The target was a leucine rich repeat-containing protein from Candidatus Electronema aureum.

Target sequence: MSKEEALRRIKEAAETGATELNLDFQKLTELPLELFQLTNLTCLALVHNHLTSLPPEIVQLTNLRELWLYGNPLTSPPIEIAYKGIKAIREYFAAAKEGTKE

Starting nanobody, numbered sequentially along the chain: QVQLVESGGGLVQAGGSLRLSCAASGRTSSLTGMGWFRQAPGKEREFVAAILWRIGSTYYADSVKGRFTISRDNAKNTVYLQMNSLKPEDTAVYYCAALVGGRDAFSPKHMDYWGQGTQVTVSS

Co-folded model of the target and the binder:
Amino acid sequence: MSKEEALRRIKEAAETGATELNLDFQKLTELPLELFQLTNLTCLALVHNHLTSLPPEIVQLTNLRELWLYGNPLTSPPIEIAYKGIKAIREYFAAAKEGTKE
Amino acid sequence: QVQLVESGGGLVQAGGSLRLSCAASGRTSSLTGMGWFRQAPGKEREFVAAILWRIGSTYYADSVKGRFTISRDNAKNTVYLQMNSLKPEDTAVYYCAALVGGRDAFSPKHMDYWGQGTQVTVSS
């Protein structure tokens, strides 16, 4: 249903080498794993989904400069960190990894 | 290094319509989003609507959904706010605001640039 539409858009983005992907209003509770293959993305919109967390794999999108998360019930990363943007999100996941490195 | 100029405010009767414009100039190549906020007398400045510059996604405060529409001119660095079915509660100074960084925070604390504001007054 909405996951199927999200996968269709992800497949199309992969085929075209897209740098921008809009997955707004897809009722996603989790991100499809196929998303993390789209290493050309510089802008990803996920506005008004049902995401409670971002998986650490989001940092694999190393070219991402804009990540739009408004309207999701995020608890991890905390909403205040998530709304500061992808740089802050990368730092959040890097800090969690550093804290377990001992 | 970005200048924002609002226009289109004024006095209108309840149920009426107004269209606000905001033109961005200067070093606009790094714009990531633009939007509108408003501040009524004695109230905090509040979010109204925003549009993402690259993708074109739009966001609305619940109080204006279905009545207000944000749009942009693809050929210009200009956004518009079409305000229909106006209510006296919509009376406020409306501010254009812009983001140039990758921050996902349409809030007064996080906007990079502000216009000077335009008054909208809705009479009963």
């Amino acid at each position: 249903m909405s996951k199927e539409e999200a996968l269709r858009r992800i497949k199309e983005a992969a085929e075209t080498g897209a740098t921008e992907l809009n997955l707004d209003f897809q009722k996603l509770t989790e991100l499809p794993l196929e998303l993390f293959q789209l290493t050309n993305l510089t802008c990803l919109a996920l506005v008004h989904n049902h995401l409670t967390s971002l998986p650490p794999e989001i940092v694999q999108l190393t070219n991402l400069r804009e990540l739009w998360l408004y309207g999701n019930p995020l608890t991890s990363p905390p909403i205040e960190i998530a709304y500061k943007g992808i740089k802050a999100i990368r730092e959040y996941f890097a800090a969690a990894k550093e804290g377990t490195k001992e | 290094q970005v200048q924002l100029v609002e226009s289109g405010g004024g006095l209108v009767q309840a149920g009426g319509s107004l269209r606000l414009s905001c033109a961005a100039s200067g070093r606009t190549s790094s714009l990531t989003g633009m939007g509108w906020f408003r501040q009524a007398p004695g109230k905090e400045r509040e979010f109204v609507a925003a549009i993402l510059w690259r993708i074109g996604s739009t966001y609305y405060a619940d109080s204006v959904k279905g009545r207000f529409t944000i749009s942009r001119d693809n050929a210009k660095n200009t956004v518009y706010l079409q305000m229909n079915s106006l209510k006296p509660e919509d009376t406020a100074v409306y501010y254009c605001a812009a983001l140039v960084g990758g921050r996902d925070a349409f809030s007064p604390k996080h906007m990079d640039y502000w216009g000077q504001g335009t008054q909208v007054t809705v009479s009963s």

All structures and changes in binding described here were predicted by computation, not measured.

The first variant, I55T+S57K, ranked far lower than the starting design. In the binder's CDR2, I55 had packed against target N22 and C43, while S57 hydrogen-bonded to target N22 and D24. The variant had no reliable binding pose, so the effects of a smaller, polar residue at 55 and a long, charged one at 57 could not be separated.

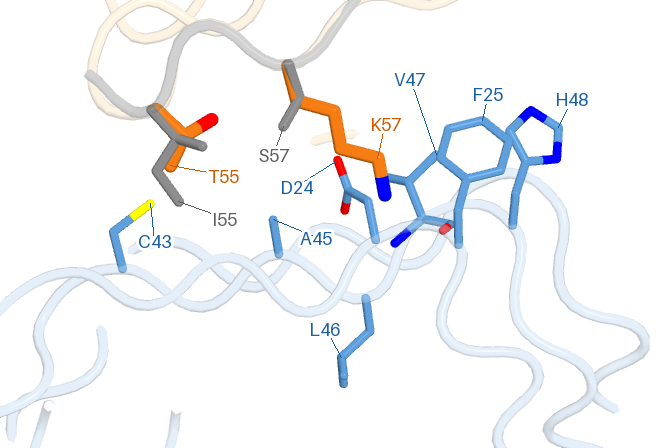
I55T+S57K laid onto the earlier pose near target D24, C43 and V47, with old side chains gray, new ones orange and target residues blue. Here and below, any dashes link polar atoms that lie close in one sampled model; a bond that most other predictions lack is treated as absent in the text.

A105V+H110Y, both in CDR3, ranked higher and became the working design. A105 had touched target Y83, whereas the larger valine reached Y70 as well. H110 had lacked a steady contact, but tyrosine packed against target Y83. Fuller coverage of these aromatic rings plausibly helped. Binder D104 also moved its hydrogen bond from the backbone of target L69 to that of L67.

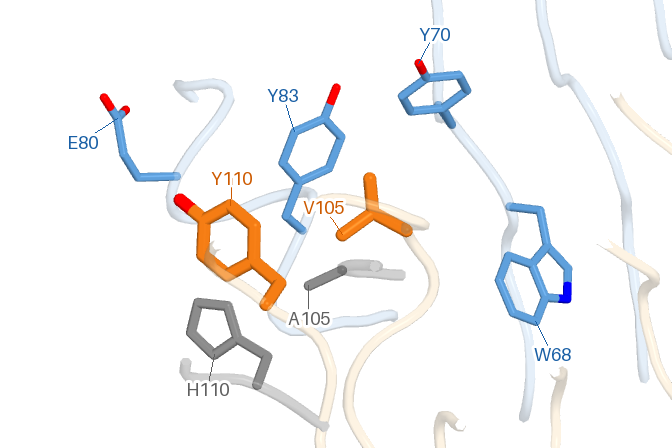
A105V+H110Y with target W68, Y70 and Y83.

G102T+R103G ranked lower and was dropped. Both CDR3 residues had only grazed the target, near Y83 and K84. Afterwards, T102 brushed target R65 and G103 brushed W68, so neither gained a firm hold. Such faint contacts did little to explain the decline.

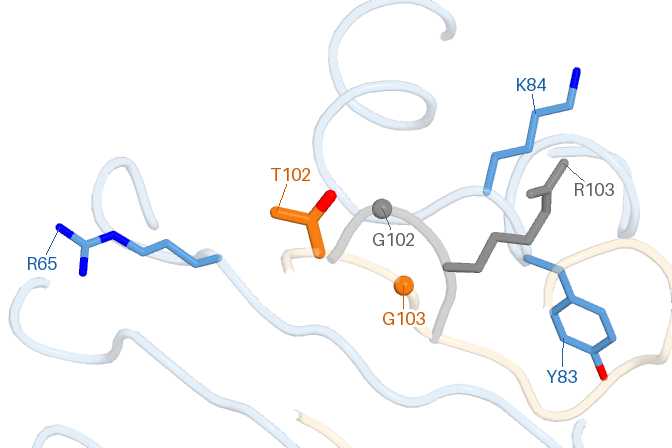
G102T+R103G with target R65, Y83 and K84.

With S57N+G102T, the binder ranked higher, and both edits were kept. N57 preserved serine's hydrogen bonds to target N22 and D24 and added packing against N22. This time T102 settled against target E66, L67 and W68 and hydrogen-bonded to the L67 backbone, a bond that binder D104 gave up. Threonine suits such a site by offering both a methyl group and a hydroxyl, though its fit evidently depended on the accompanying edit.

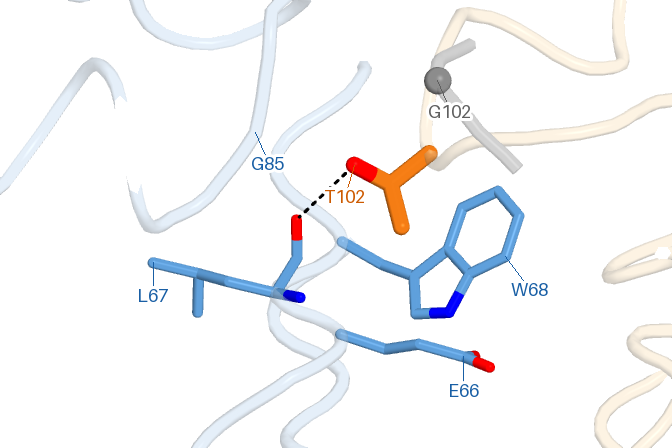
G102T with target E66, L67 and W68, the old binder laid onto the new pose.

I55F+G101Q ranked far below the working design. I55 had been nestled against target E20, L21, N22 and C43, while G101 in CDR3 only skimmed W68. No dependable pose emerged. A rigid phenyl ring may have been too bulky for the isoleucine's site, although glutamine could also have disturbed the loop at 101.

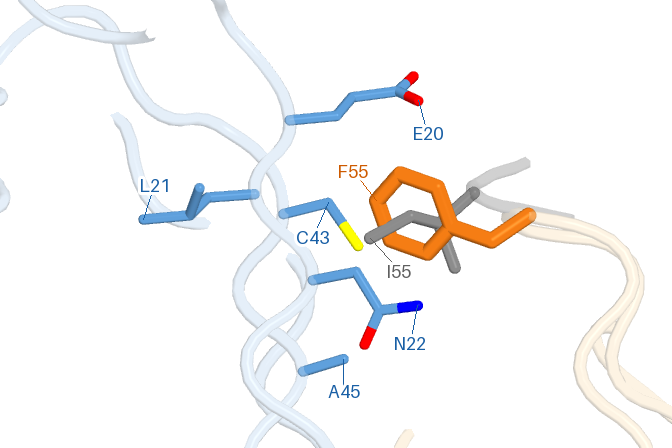
I55F with target E20, L21, N22 and C43.

I55F+Y59Q also ranked far lower, again without a trustworthy pose. Besides altering position 55, it removed a CDR2 tyrosine that hydrogen-bonded to target D24 and lay against D24, F25 and V47. Glutamine can form hydrogen bonds but lacks that broad ring. The shared edit cast suspicion on I55F without isolating it.

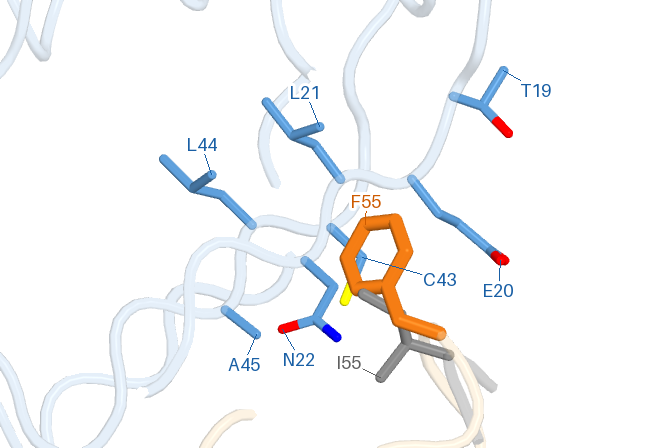
I55F laid onto the earlier pose near target E20, N22 and C43.

The variant Y59I+F106A ranked far lower. I59 touched target Y70 but gave up the tyrosine's contacts with D24, F25 and V47. In CDR3, alanine still touched target Y70, as F106 had. Binder N57 and T102 also lost their hydrogen bonds to target N22 and L67, suggesting that the disturbance spread across both loops.

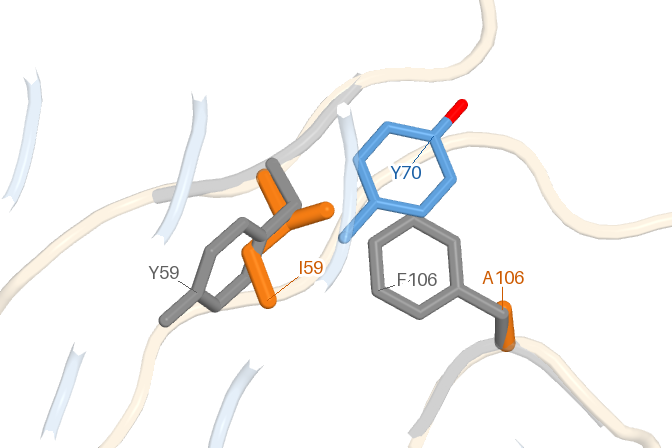
Y59I+F106A with target Y70, the old binder laid onto the new pose.

L99F+Y110P fell far lower in the ranking. Phenylalanine retained L99's packing against target W68, but proline lost Y110's contact with Y83. Elsewhere in CDR3, the hydrogen bond from T102 and packing by R103 and V105 disappeared. Proline's constrained backbone or the larger ring at 99 may have reshaped the loop.

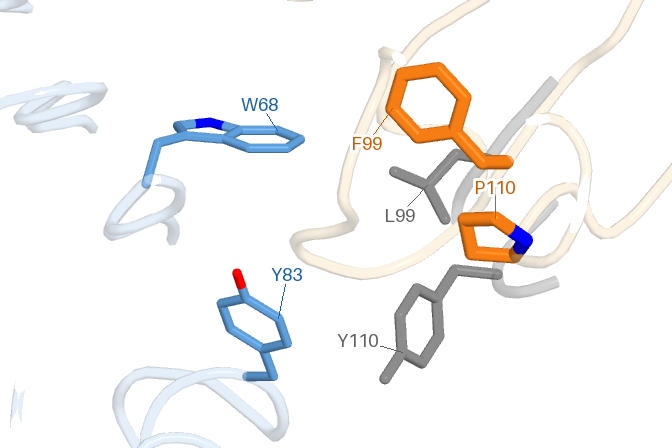
L99F+Y110P with target W68 and Y83.

N57H+Y59E ranked about level with the working design and was not adopted. H57 lost asparagine's bond to target N22 but kept the one to D24, and it took over Y59's packing against D24, F25 and V47. E59 instead hydrogen-bonded to target H48 and Y70. The histidine ring apparently stood in for the missing tyrosine.

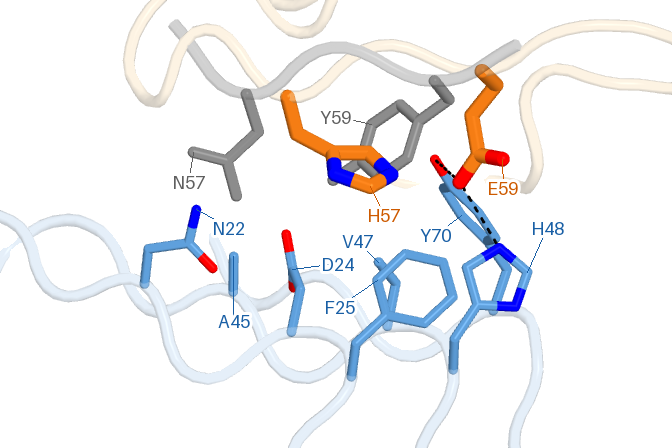
N57H+Y59E with target D24, F25, V47, H48 and Y70.

R103G+F106R ranked higher and was carried forward. G103 gave up arginine's packing against target Y83, while R106 lay against Y70 as phenylalanine had. Binder Y59 and V105 both gained contact with target Y70. Arginine's flat, charged tip can pair well with an aromatic ring, and glycine may have let the loop settle. Since R103G had also appeared in a lower-ranking variant, any benefit from it probably depended on context.

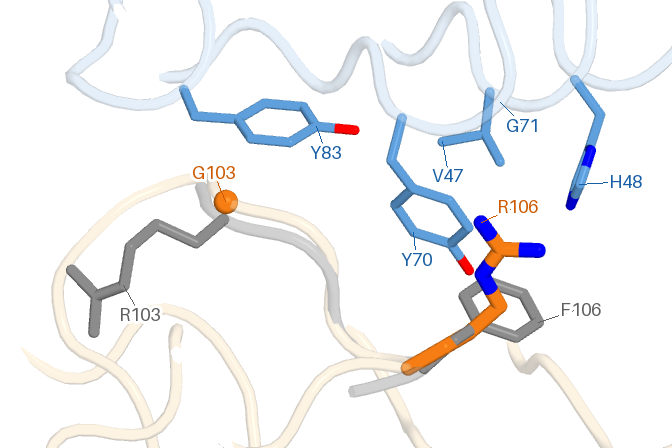
R103G+F106R with target H48, Y70 and Y83.

Y59R+D104L ranked far lower. Y59 had hydrogen-bonded to target D24 and packed against V47 and Y70, while D104 in CDR3 had rested against target Y70 and Y83. Arginine might seem a natural partner for an aspartate, and leucine for two rings, but the variant yielded no credible pose from which to judge either.

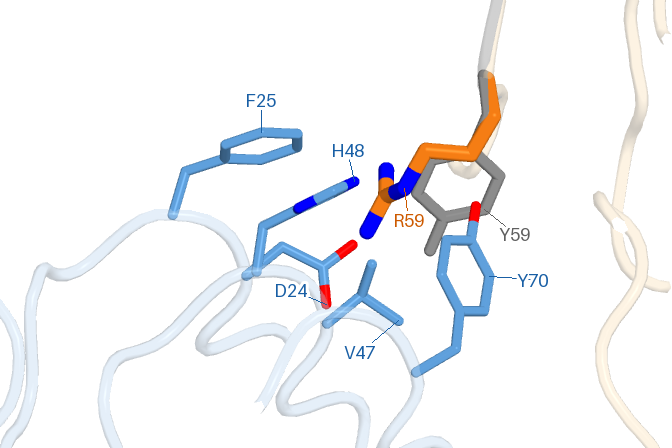
Y59R laid onto the earlier pose near target D24, V47 and Y70.

The CDR2 pair W53L+R54S ranked higher and joined the working design. Position 53 had no steady target contact before or after. R54 had hydrogen-bonded to target T42 but sat near the like-charged R65, whereas the small, neutral serine hydrogen-bonded to target E66. Relief of repulsion was one possible explanation, though W53L could have contributed indirectly.

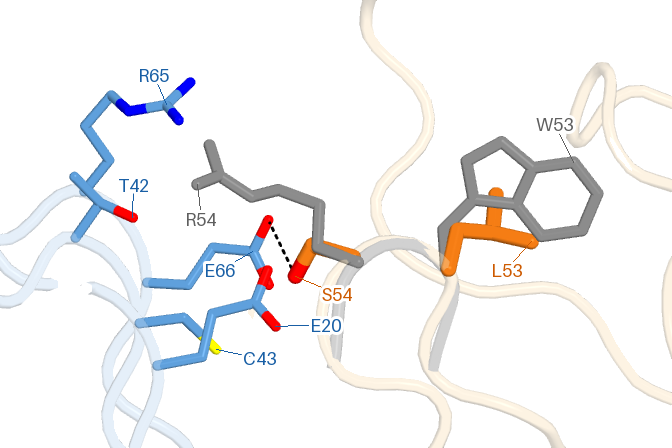
W53L+R54S with target T42, R65 and E66.

I55A+L99T ranked far lower. Alanine only grazed target E20 and C43, where isoleucine had packed along the E20 to N22 stretch and against C43. Threonine likewise scarcely reached target W68, which L99 had covered. Shortening both side chains probably left too little buried surface.

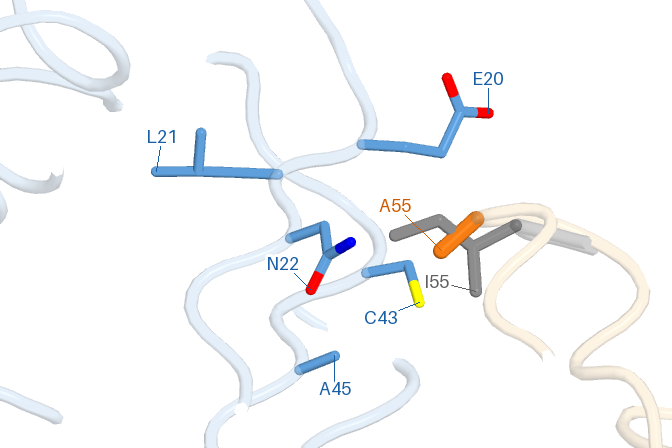
I55A with target E20, L21, N22 and C43.

S54R+L99Q left the ranking essentially unchanged, so the working design stood. Arginine lost serine's hydrogen bond and again approached target R65, but it packed against E20, C43 and E66. Q99 maintained leucine's contact with target W68, suggesting that reach mattered more there than a purely nonpolar side chain. The tie also argued against charge repulsion at 54 being decisive.

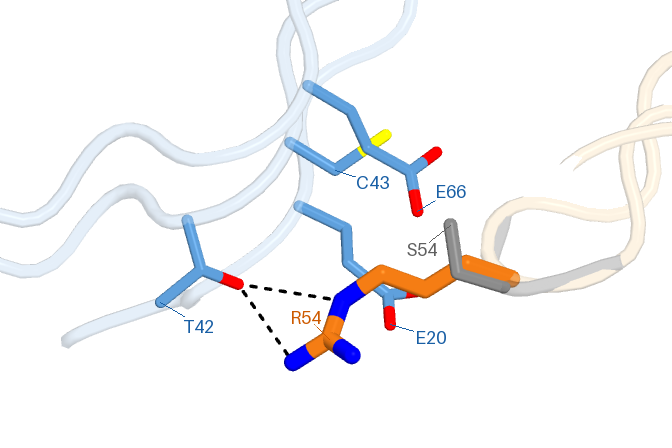
S54R with target E20, C43 and E66.

Y59F+G101N ranked far lower. Without the hydroxyl, F59 still packed against target V47 and Y70 but lost its hold on D24. N101 reached target K84, where glycine had only brushed W68. Binder T102 gained a backbone hydrogen bond to target Y83, while R106 left Y70. The missing bond to D24, the rearranged CDR3 or both could have been responsible.

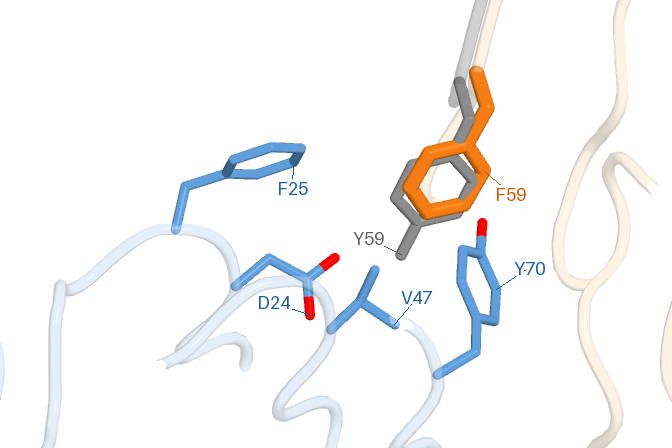
Y59F with target D24, V47 and Y70.

I55Q+G101I ranked far lower too, and no convincing pose was found. It put a polar amide where isoleucine had packed against target L21, C43 and their neighbors, and a branched side chain in place of the glycine near W68. Either poorer packing or a stiffer loop could have accounted for this.

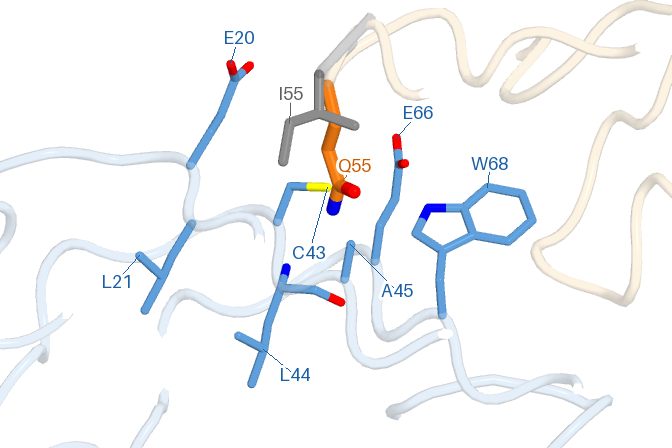
I55Q laid onto the earlier pose near target E20, L21 and C43.

With G103N+V105N, the binder ranked far lower. N103 packed against target Y83, which glycine had only skimmed. However, N105 gave up valine's packing against target W68 and Y70, and binder Y59 also lost Y70. A polar amide seemed a poor substitute for valine against these rings, although the loss of glycine's flexibility may have contributed.

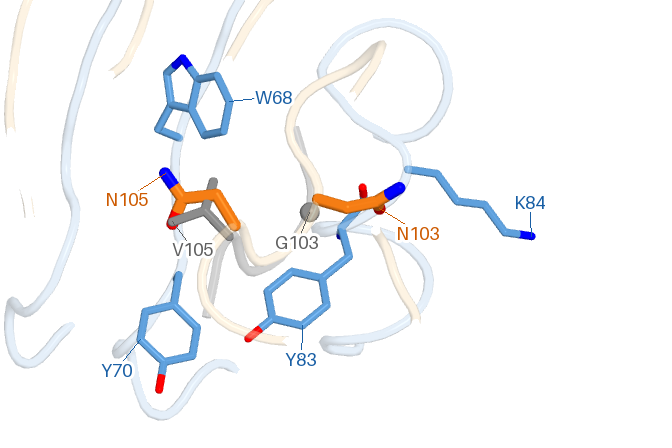
G103N+V105N with target W68, Y70 and Y83.

The best design overall carried W53L+R54S+S57N+G102T+R103G+A105V+F106R+H110Y. It ranked far higher than the start and had a confidently predicted interface.

Final sequence: QVQLVESGGGLVQAGGSLRLSCAASGRTSSLTGMGWFRQAPGKEREFVAAILLSIGNTYYADSVKGRFTISRDNAKNTVYLQMNSLKPEDTAVYYCAALVGTGDVRSPKYMDYWGQGTQVTVSS

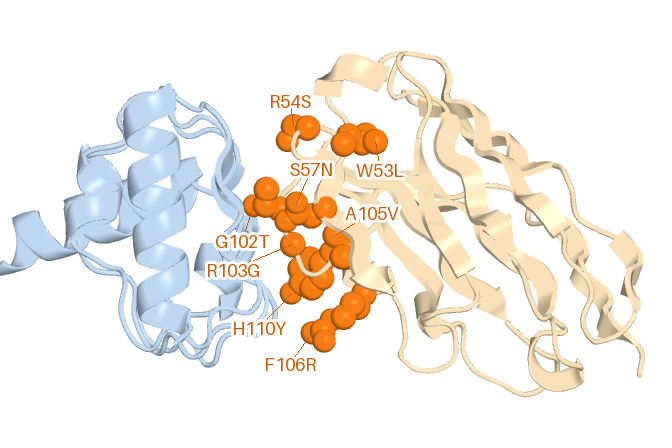
The final complex, with the target pale blue, the binder pale orange and side chains that differ from the start as orange spheres.

The predictions favored a binder that covered two neighboring areas of the target. On the first, CDR2 placed a medium-sized, nonpolar I55 against target E20, L21, N22 and C43, with N57 hydrogen-bonding to N22 and D24. Binder Y59 supplied both a ring and a hydrogen bond to D24, and its replacement was tolerated only when H57 took over those roles. Position 54 accepted serine or arginine.

The second area was the target's aromatic group of W68, Y70 and Y83. Binder T32, L52 and a sufficiently long side chain at 99 covered W68, while T102 bonded to the nearby L67 backbone. The predictions favored nonpolar V105 against W68 and Y70, R106 against Y70 and aromatic Y110 against Y83, with D104 touching both target tyrosines.

Changes to avoid, by these predictions, were replacing I55 or G101, removing Y59 without compensation, and putting a polar residue at 105 or proline at 110. Because edits always came in pairs, the repeated patterns at 55, 59 and 101 were firmer guides than any single comparison.